Design review of a minibinder against a Nocardia donostiensis SGNH esterase

The target was an SGNH hydrolase-type esterase domain-containing protein from Nocardia donostiensis, and the sequence used may be one domain of it. The site consisted of a β-strand available for backbone pairing, the helices flanking it and a loop near the N-terminus.

Target sequence: MQVWVIRLPEGSDARVVFSFGVNDTTIENGRPRIEPGTSAVNLTEMLATAAELGWPALVVAPPPTADPAHNARTVELDESFAAICAATDTVYVRTHQTLAADPTWMREVRNGDGAHPGVGGYTAFAELLQSTWLAWLQSTDRTFS

Starting 64-residue minibinder: MKKARIILLEILFKNFQLIYVIDDDDIDGVLIIFRYKDKTFIYVSSYELFKNKKKVKYKEFELK

Folding the sequences together gives this model.
Amino acid sequence: MQVWVIRLPEGSDARVVFSFGVNDTTIENGRPRIEPGTSAVNLTEMLATAAELGWPALVVAPPPTADPAHNARTVELDESFAAICAATDTVYVRTHQTLAADPTWMREVRNGDGAHPGVGGYTAFAELLQSTWLAWLQSTDRTFS
Amino acid sequence: MKKARIILLEILFKNFQLIYVIDDDDIDGVLIIFRYKDKTFIYVSSYELFKNKKKVKYKEFELK
């Protein structure tokens, strides 16, 4: 069975946003689902693929969960991702400090599955991203005019 | 989970046009394709959805 890859018309102004890391750092069978070094390689590979395709990329840091031990792992991954993005001139949006201090985010992840908030938490997430995302759109418009 | 990501996009972008949603509950991953202001965006929460074509049963991207 052949899987599909989405075909974009030639000359499309396409952009990609990578937002991952909480699942990678989740403990299963006593170990992270994905080792941190592998997560870093995966991000590097995705950024290289986006660059090959001509898609400007933005990366969103893994947000905090309800579990402090999990958050220690995502914070370490966050530093690795930041270094990769700095080295590749990729826009990187930090989330942990702001959202860990946000009582709506933290209450909603605690009351849910430990990692996914409700509407209030995703509102805080969107407000955190908005200015950077809009500036990124404007800067890449100029690049592709 | 997929609905939560759509809520995020709705807050960020008024009047975006949703094109595709790929949601894989086994890996808690989502890939969302949408248009906003003449641009196409691909939101990816999972390396496997971005690179692992065997889990996606939709039209293949042209990589040229």
């Amino acid at each position: 069975m052949q899987v599909w890859v989405i075909r974009l018309p030639e000359g499309s102004d396409a952009r990609v946003v990578f937002s991952f890391g909480v699942n990678d750092t989740t403990i299963e069978n006593g170990r992270p689902r994905i080792e941190p070094g592998t997560s870093a390689v995966n991000l590097t590979e995705m950024l290289a693929t986006a660059a090959e395709l001509g898609w400007p990329a933005l990366v969103v840091a893994p947000p905090p969960t309800a579990d402090p031990a999990h958050n220690a792992r995502t914070v370490e991954l966050d530093e690795s991702f930041a270094a990769i993005c700095a080295a590749t001139d990729t826009v990187y949006v930090r989330t942990h400090q702001t959202l860990a201090a946000d009582p709506t985010w933290m209450r909603e992840v605690r009351n849910g599955d430990g990692a996914h908030p409700g509407v209030g938490g995703y509102t805080a997430f969107a407000e955190l991203l908005q200015s950077t995302w809009l500036a990124w759109l404007q800067s890449t418009d100029r690049t592709f005019s | 989970m997929k609905k939560a990501r759509i809520i995020l996009l709705e807050i960020l972008f008024k009047n975006f046009q949703l094109i595709y949603v790929i949601d894989d509950d086994d890996i808690d991953g989502v890939l969302i394709i949408f248009r906003y202001k003449d641009k196409t965006f691909i939101y990816v929460s999972s390396y496997e959805l971005f690179k692992n074509k065997k889990k996606v049963k939709y039209k293949e991207f042209e990589l040229k």

All structures and outcomes here were predicted computationally, and none has been tested by experiment.

In the starting design, the binder's third strand paired with the target's strand, T40, I42 and V44 forming backbone hydrogen bonds to target D13, R15, V17 and S19. The binder's first helix lay along target residues V119 to W133, and its second helix met target F18, M46 and T49. Each step applied mutations to the running best and was compared with it. Mutations always refer to the binder.

Step 1, D28E/Y47F/E60R, left predicted binding essentially unchanged. Without the tyrosine hydroxyl, position 47 in the second helix lost its hydrogen bond to target E45, but the ring still rested on target N42 and M46, suggesting that the bond was dispensable. Binder E28 stayed against target N23, though without the backbone hydrogen bond. The starting design was kept.

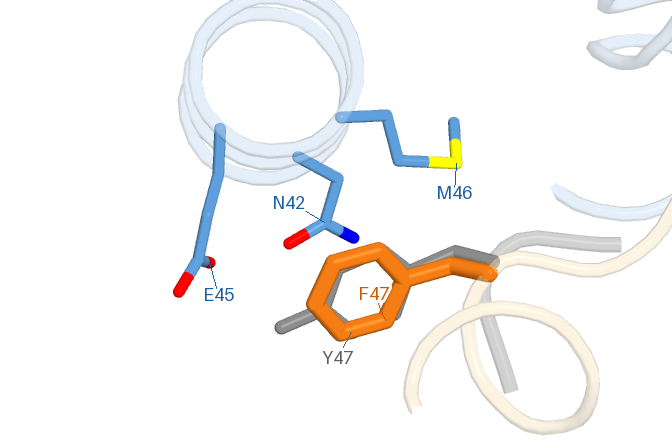
Y47F beside target N42, E45 and M46, with the old side chain gray, the new one orange and target residues blue. In every panel, a dashed line is a polar contact in that particular model; some don't hold up in repeat predictions, and the text doesn't count them.

Step 2, S45I/K54F/E60A, underperformed badly in silico. The binder could no longer be placed reliably on the target. Of these loop residues, only S45 had grazed the target, at S19 and F20. A branched isoleucine may have crowded the end of the paired strand, although its effect was not isolated.

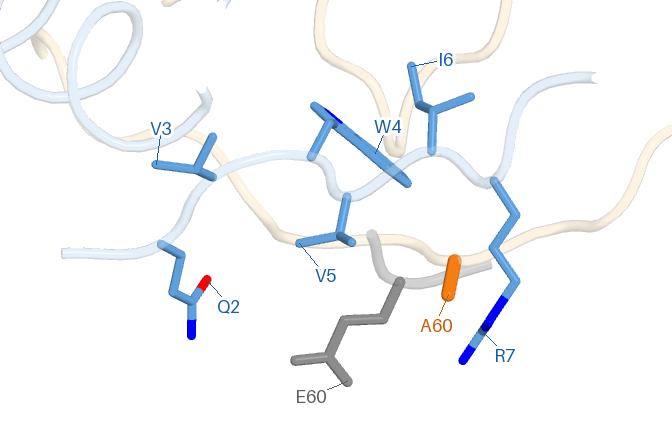
E60A, shown with target residues Q2 to R7.

With F13W/F50E/L63Y in step 3, predicted affinity fell sharply, and no dependable binding mode emerged. Binder F50 had lain against target F18, M46 and T49, a largely nonpolar patch where burying a carboxylate would probably be costly. Enlarging binder F13, next to target W133, may also have contributed.

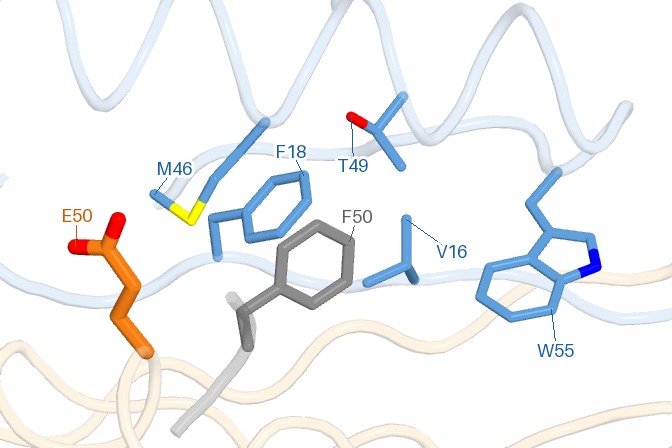
F50E laid onto the earlier design's pose, among target V16, F18, M46, T49 and W55.

Step 4 introduced F13E/F41W/E60I, and predicted binding was weaker. On the third strand, W41 added target W133 to its existing partners R15, W136 and L137. Binder E13, however, gave up the aromatic contact with that same tryptophan, and the first helix lost interactions with target Y122 and Q130. These losses plausibly outweighed the gain.

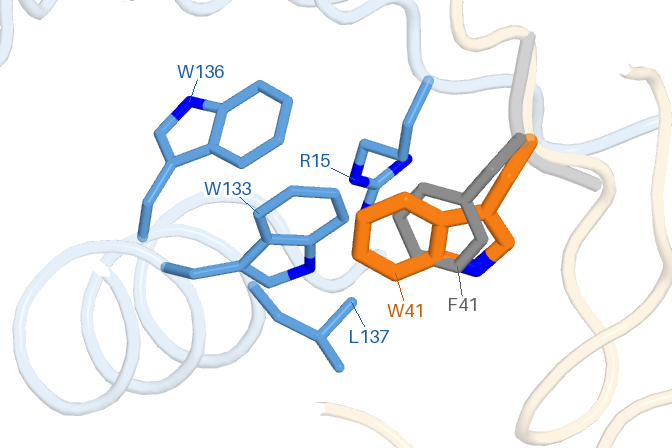
F41W with target R15, W133, W136 and L137.

The predicted effect of I7V/Y58S/K59D in step 5 was neutral. The shorter V7 in the first helix no longer reached target V119. In the binder's C-terminal loop, S58 lost a faint contact with target V5 while D59 met target L8. These contacts seemed peripheral, or else the changes offset one another.

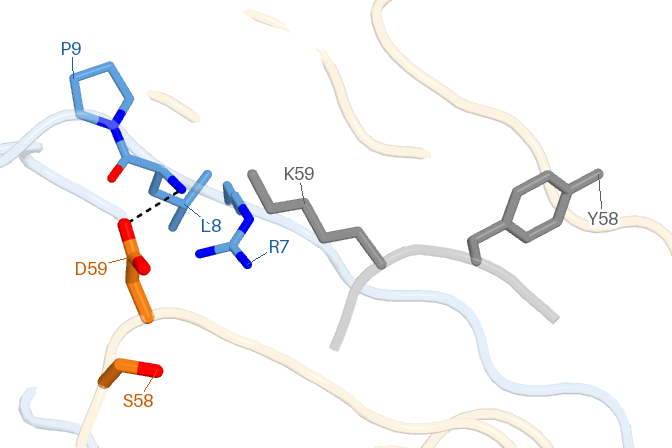
K59D and Y58S near target R7, L8 and P9, with the old binder laid onto the new pose.

In step 6, V44I/Y58M/E62I greatly reduced predicted binding. Binder I44 kept the backbone bonds to target V17 and S19 and the contact with F18, while binder M58 gained packing against target I6, R7 and L8. The contacts did not explain the drop.

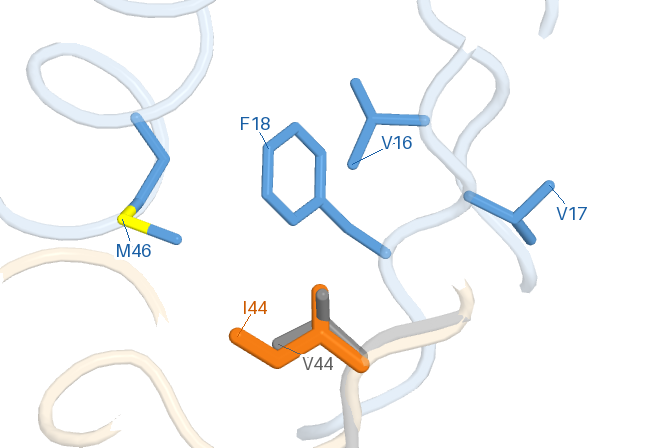
V44I beside target V16, V17, F18 and M46.

Step 7, A4D/K39I/V56I, outperformed the starting design in silico and became the running best. On the third strand, K39 had formed salt bridges with target D13 and D141 but also sat near the positive charge of target R15. Isoleucine kept the packing on D13 and R15 and reached target L137. Relief from repulsion and added nonpolar contact may have been worth more than the salt bridges, though no mutation was tested alone. Binder D4 still met target Y122, and I56 lost the backbone bond to target W4.

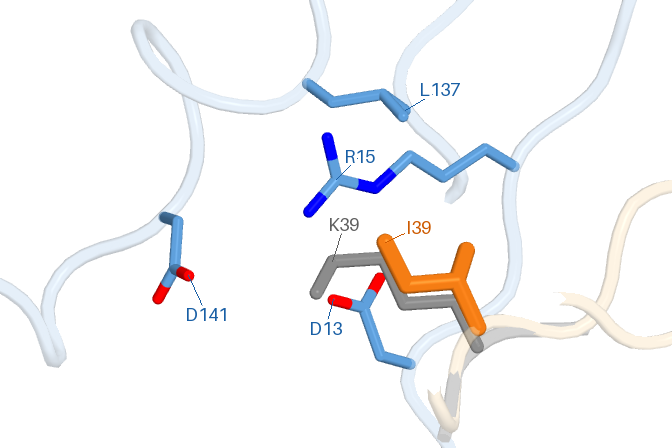
K39I among target D13, R15, L137 and D141.

Predicted binding held steady with M1N/L8W/I56Y in step 8, and the mutations were not kept. In the first helix, W8 retained target Y122, F125 and L129 and exchanged A126 for W133. Binder I11 and L12 lost contact with target Y122 and A126, respectively, so the larger ring appeared to fit at its neighbours' expense.

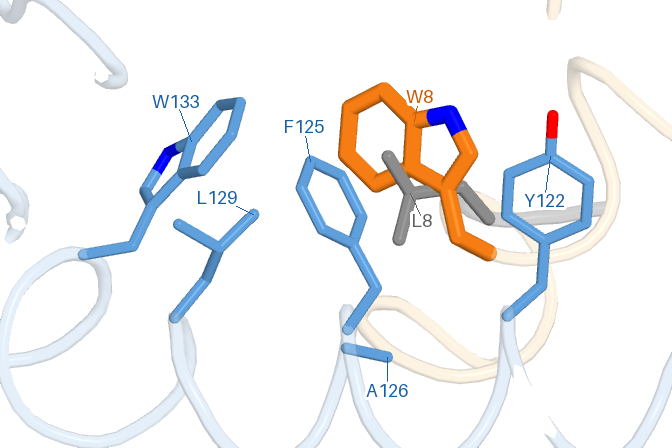
L8W against target Y122, F125, A126, L129 and W133.

Step 9 brought I11L/I39V/S45T, and predicted affinity rose, making this the running best. Binder L11 stayed on target Y122 and T123 but left A126, while V39 and T45 kept their predecessors' contacts. Nearby, binder L12 gained a backbone hydrogen bond to target Q130, and binder F13 reached target L134, perhaps because the first helix had settled differently. Binder Y58 also met target I6, whereas Y43 lost its hydrogen bond to target S19. Credit could not be assigned to any one mutation.

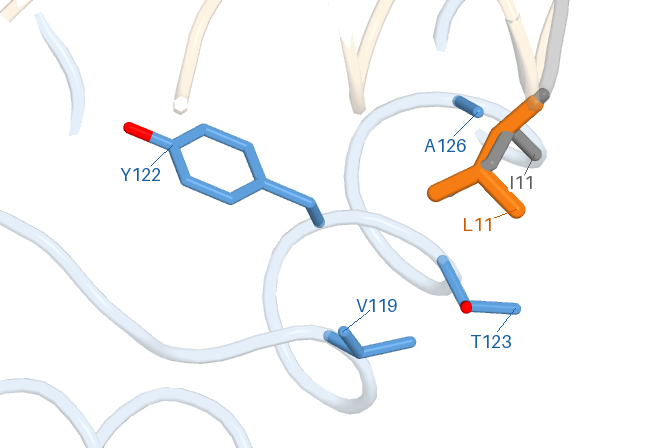
I11L with target V119, Y122, T123 and A126.

Step 10, F41Q/V44A/E60D, performed about as well as the running best in silico and was not retained. Binder Q41 traded packing on target R15, W133 and W136 for a hydrogen bond to W133, while staying against L137. Binder A44 preserved the strand pairing, which depends on backbone atoms, and still touched target F18.

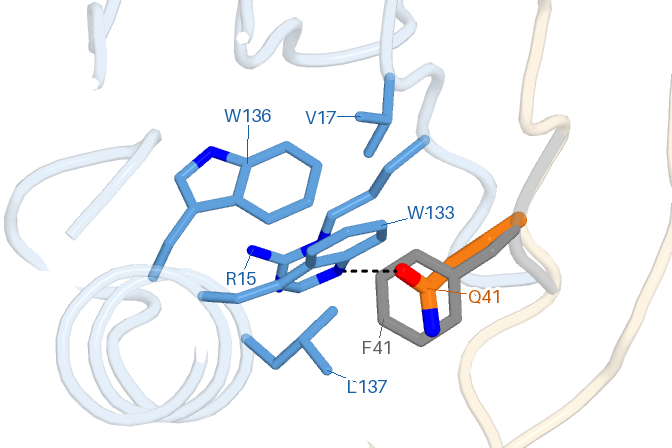
F41Q near target R15, V17, W133, W136 and L137.

After L12F/N52M/E60Q in step 11, predicted binding was much weaker. At the end of the first helix, F12 met target A126, L129, Q130 and W133 as leucine had, but lost the backbone hydrogen bond to Q130. The two loop mutations made little or no contact, so a poor fit of the rigid ring was a plausible cause.

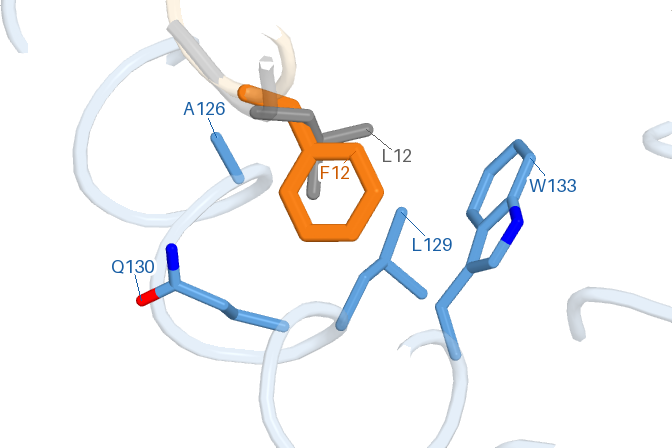
L12F against target A126, L129, Q130 and W133.

Step 12, L11F/K55Q/Y58W, had a strongly negative predicted effect. Binder position 11 moved from target Y122 and T123 to A126 and W133, and binder L8 and L12 both lost target A126, suggesting a displaced first helix. New contacts from the binder's loop residue W58 to target L8 and W55 evidently did not compensate.

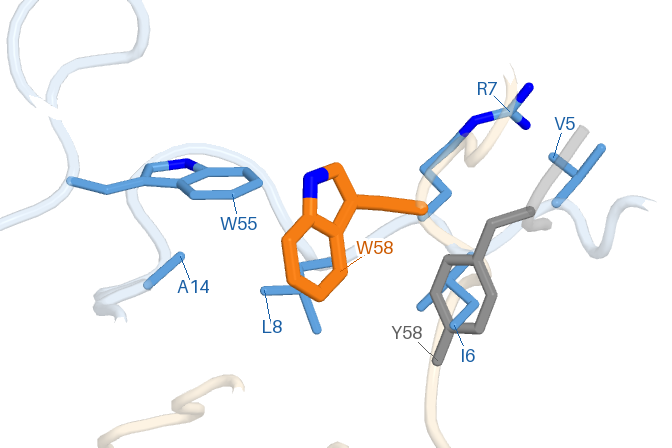
Y58W near target V5 to L8, A14 and W55, with the old binder laid onto the new pose.

V44A/F50Q/K64R reduced predicted binding in step 13. Binder Q50 lost the packing on target F18, M46 and T49, binder A44 no longer reached F18, and binder Y47 shifted toward target F20 and D24. Since V44A had been tolerated in step 10, losing the ring at 50, alone or together with the smaller residue at 44, was the likelier explanation.

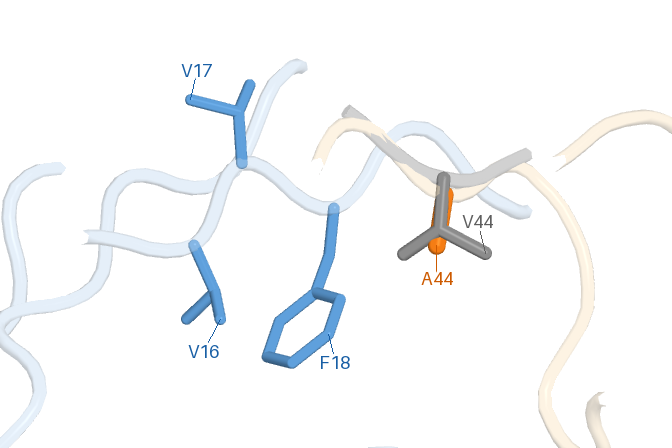
V44A beside target V16, V17 and F18.

In step 14, D26K/F41I/K55R made no appreciable difference to predicted binding. Binder I41 kept only target L137, losing R15, W133 and W136, while binder F13 and Y36 picked up target L137 and L134, respectively. As in step 10, an aromatic ring at 41 appeared optional.

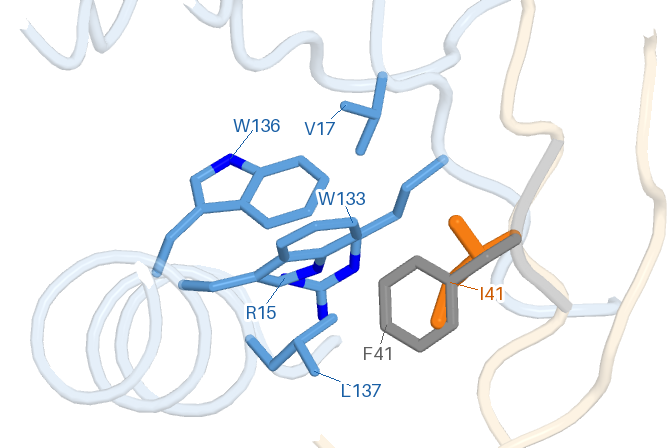
F41I with target R15, V17, W133, W136 and L137.

Step 15, L12F/Y47S/E62D, underperformed in silico. Binder F12 again lacked the backbone bond to target Q130, and its neighbour F13 lost target L134. Binder S47 remained near target M46 and hydrogen-bonded to N42 in place of E45. The repeated decline pointed toward L12F, although removing the ring at 47 could also have mattered.

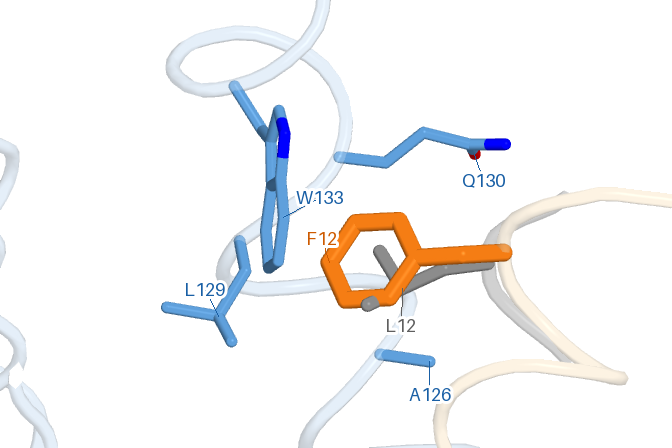
L12F among target A126, L129, Q130 and W133.

Predicted affinity fell with R5E/F41L/T45S in step 16. Binder L41 kept target R15, W133 and W136 but lost L137, which both Q41 and I41 had preserved. That may have been the relevant loss, but the charge reversal at 5 and the return to serine at 45 could not be excluded, although both residues only brushed the target.

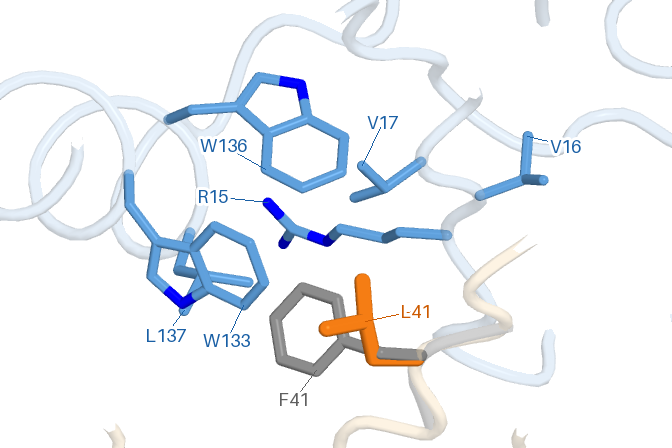
F41L near target R15 to V17, W133, W136 and L137.

Step 17, D28Q/K51E/K64L, left predicted binding about the same, so the running best stood. In the second helix, E51 settled against target M46 and T49 and hydrogen-bonded to T49, while binder Q28 loosened its contact with target N23. The added contacts brought no net predicted benefit.

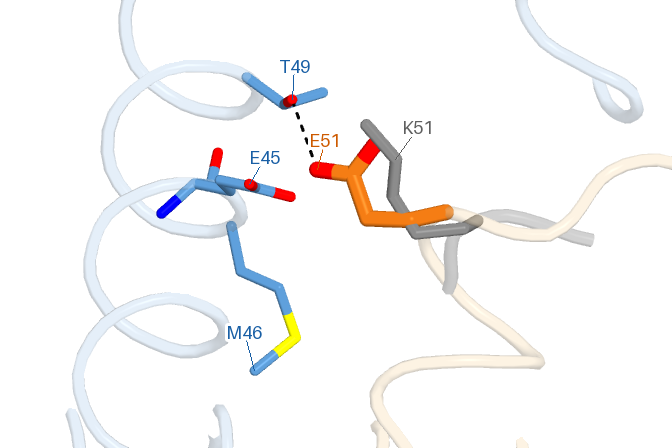
K51E beside target E45, M46 and T49.

With L12S/D38K/T45I in step 18, predicted binding was far weaker, and the complex could not be modelled with confidence. Serine at 12 removed a nonpolar side chain from target A126, L129 and W133, while isoleucine at 45 echoed step 2. Either could have been responsible, as could the charge reversal at 38 near target D13.

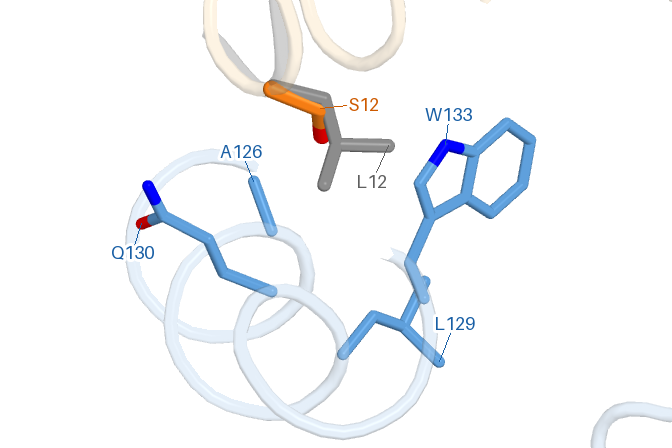
L12S with target A126, L129, Q130 and W133.

The best design overall came from step 9 and carried A4D/I11L/K39V/S45T/V56I relative to the start. It far outperformed the starting design in silico, and its interface was predicted with confidence.

Final sequence: MKKDRIILLELLFKNFQLIYVIDDDDIDGVLIIFRYKDVTFIYVTSYELFKNKKKIKYKEFELK

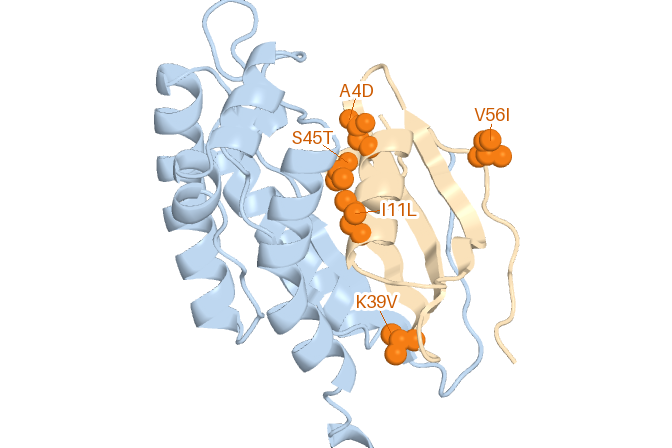
The final complex, with the target pale blue, the binder pale orange and side chains that differ from the start as orange spheres.

The predictions favored a binder that paired its backbone at positions 40, 42 and 44 with target D13 to S19 and covered the nonpolar surfaces on either side. On one side, they favored leucines at binder positions 8, 11 and 12 along target Y122 to W133, followed by phenylalanine at 13. On the other, they favored binder F50 over target F18, M46 and T49. Both improved designs had a branched aliphatic residue at binder position 39, in place of a lysine beside target R15. Binder position 41 accepted phenylalanine, glutamine or isoleucine, each touching target L137, and position 47 did not appear to need its hydroxyl.

Because mutations came in groups, the choices to avoid remained inferences. The predictions disfavored designs with phenylalanine at binder position 11 or 12, serine at 12, glutamate or tryptophan at 13, a polar residue at 50, or isoleucine at 44 or 45. At that end of the paired strand, they favored the smaller valine and threonine.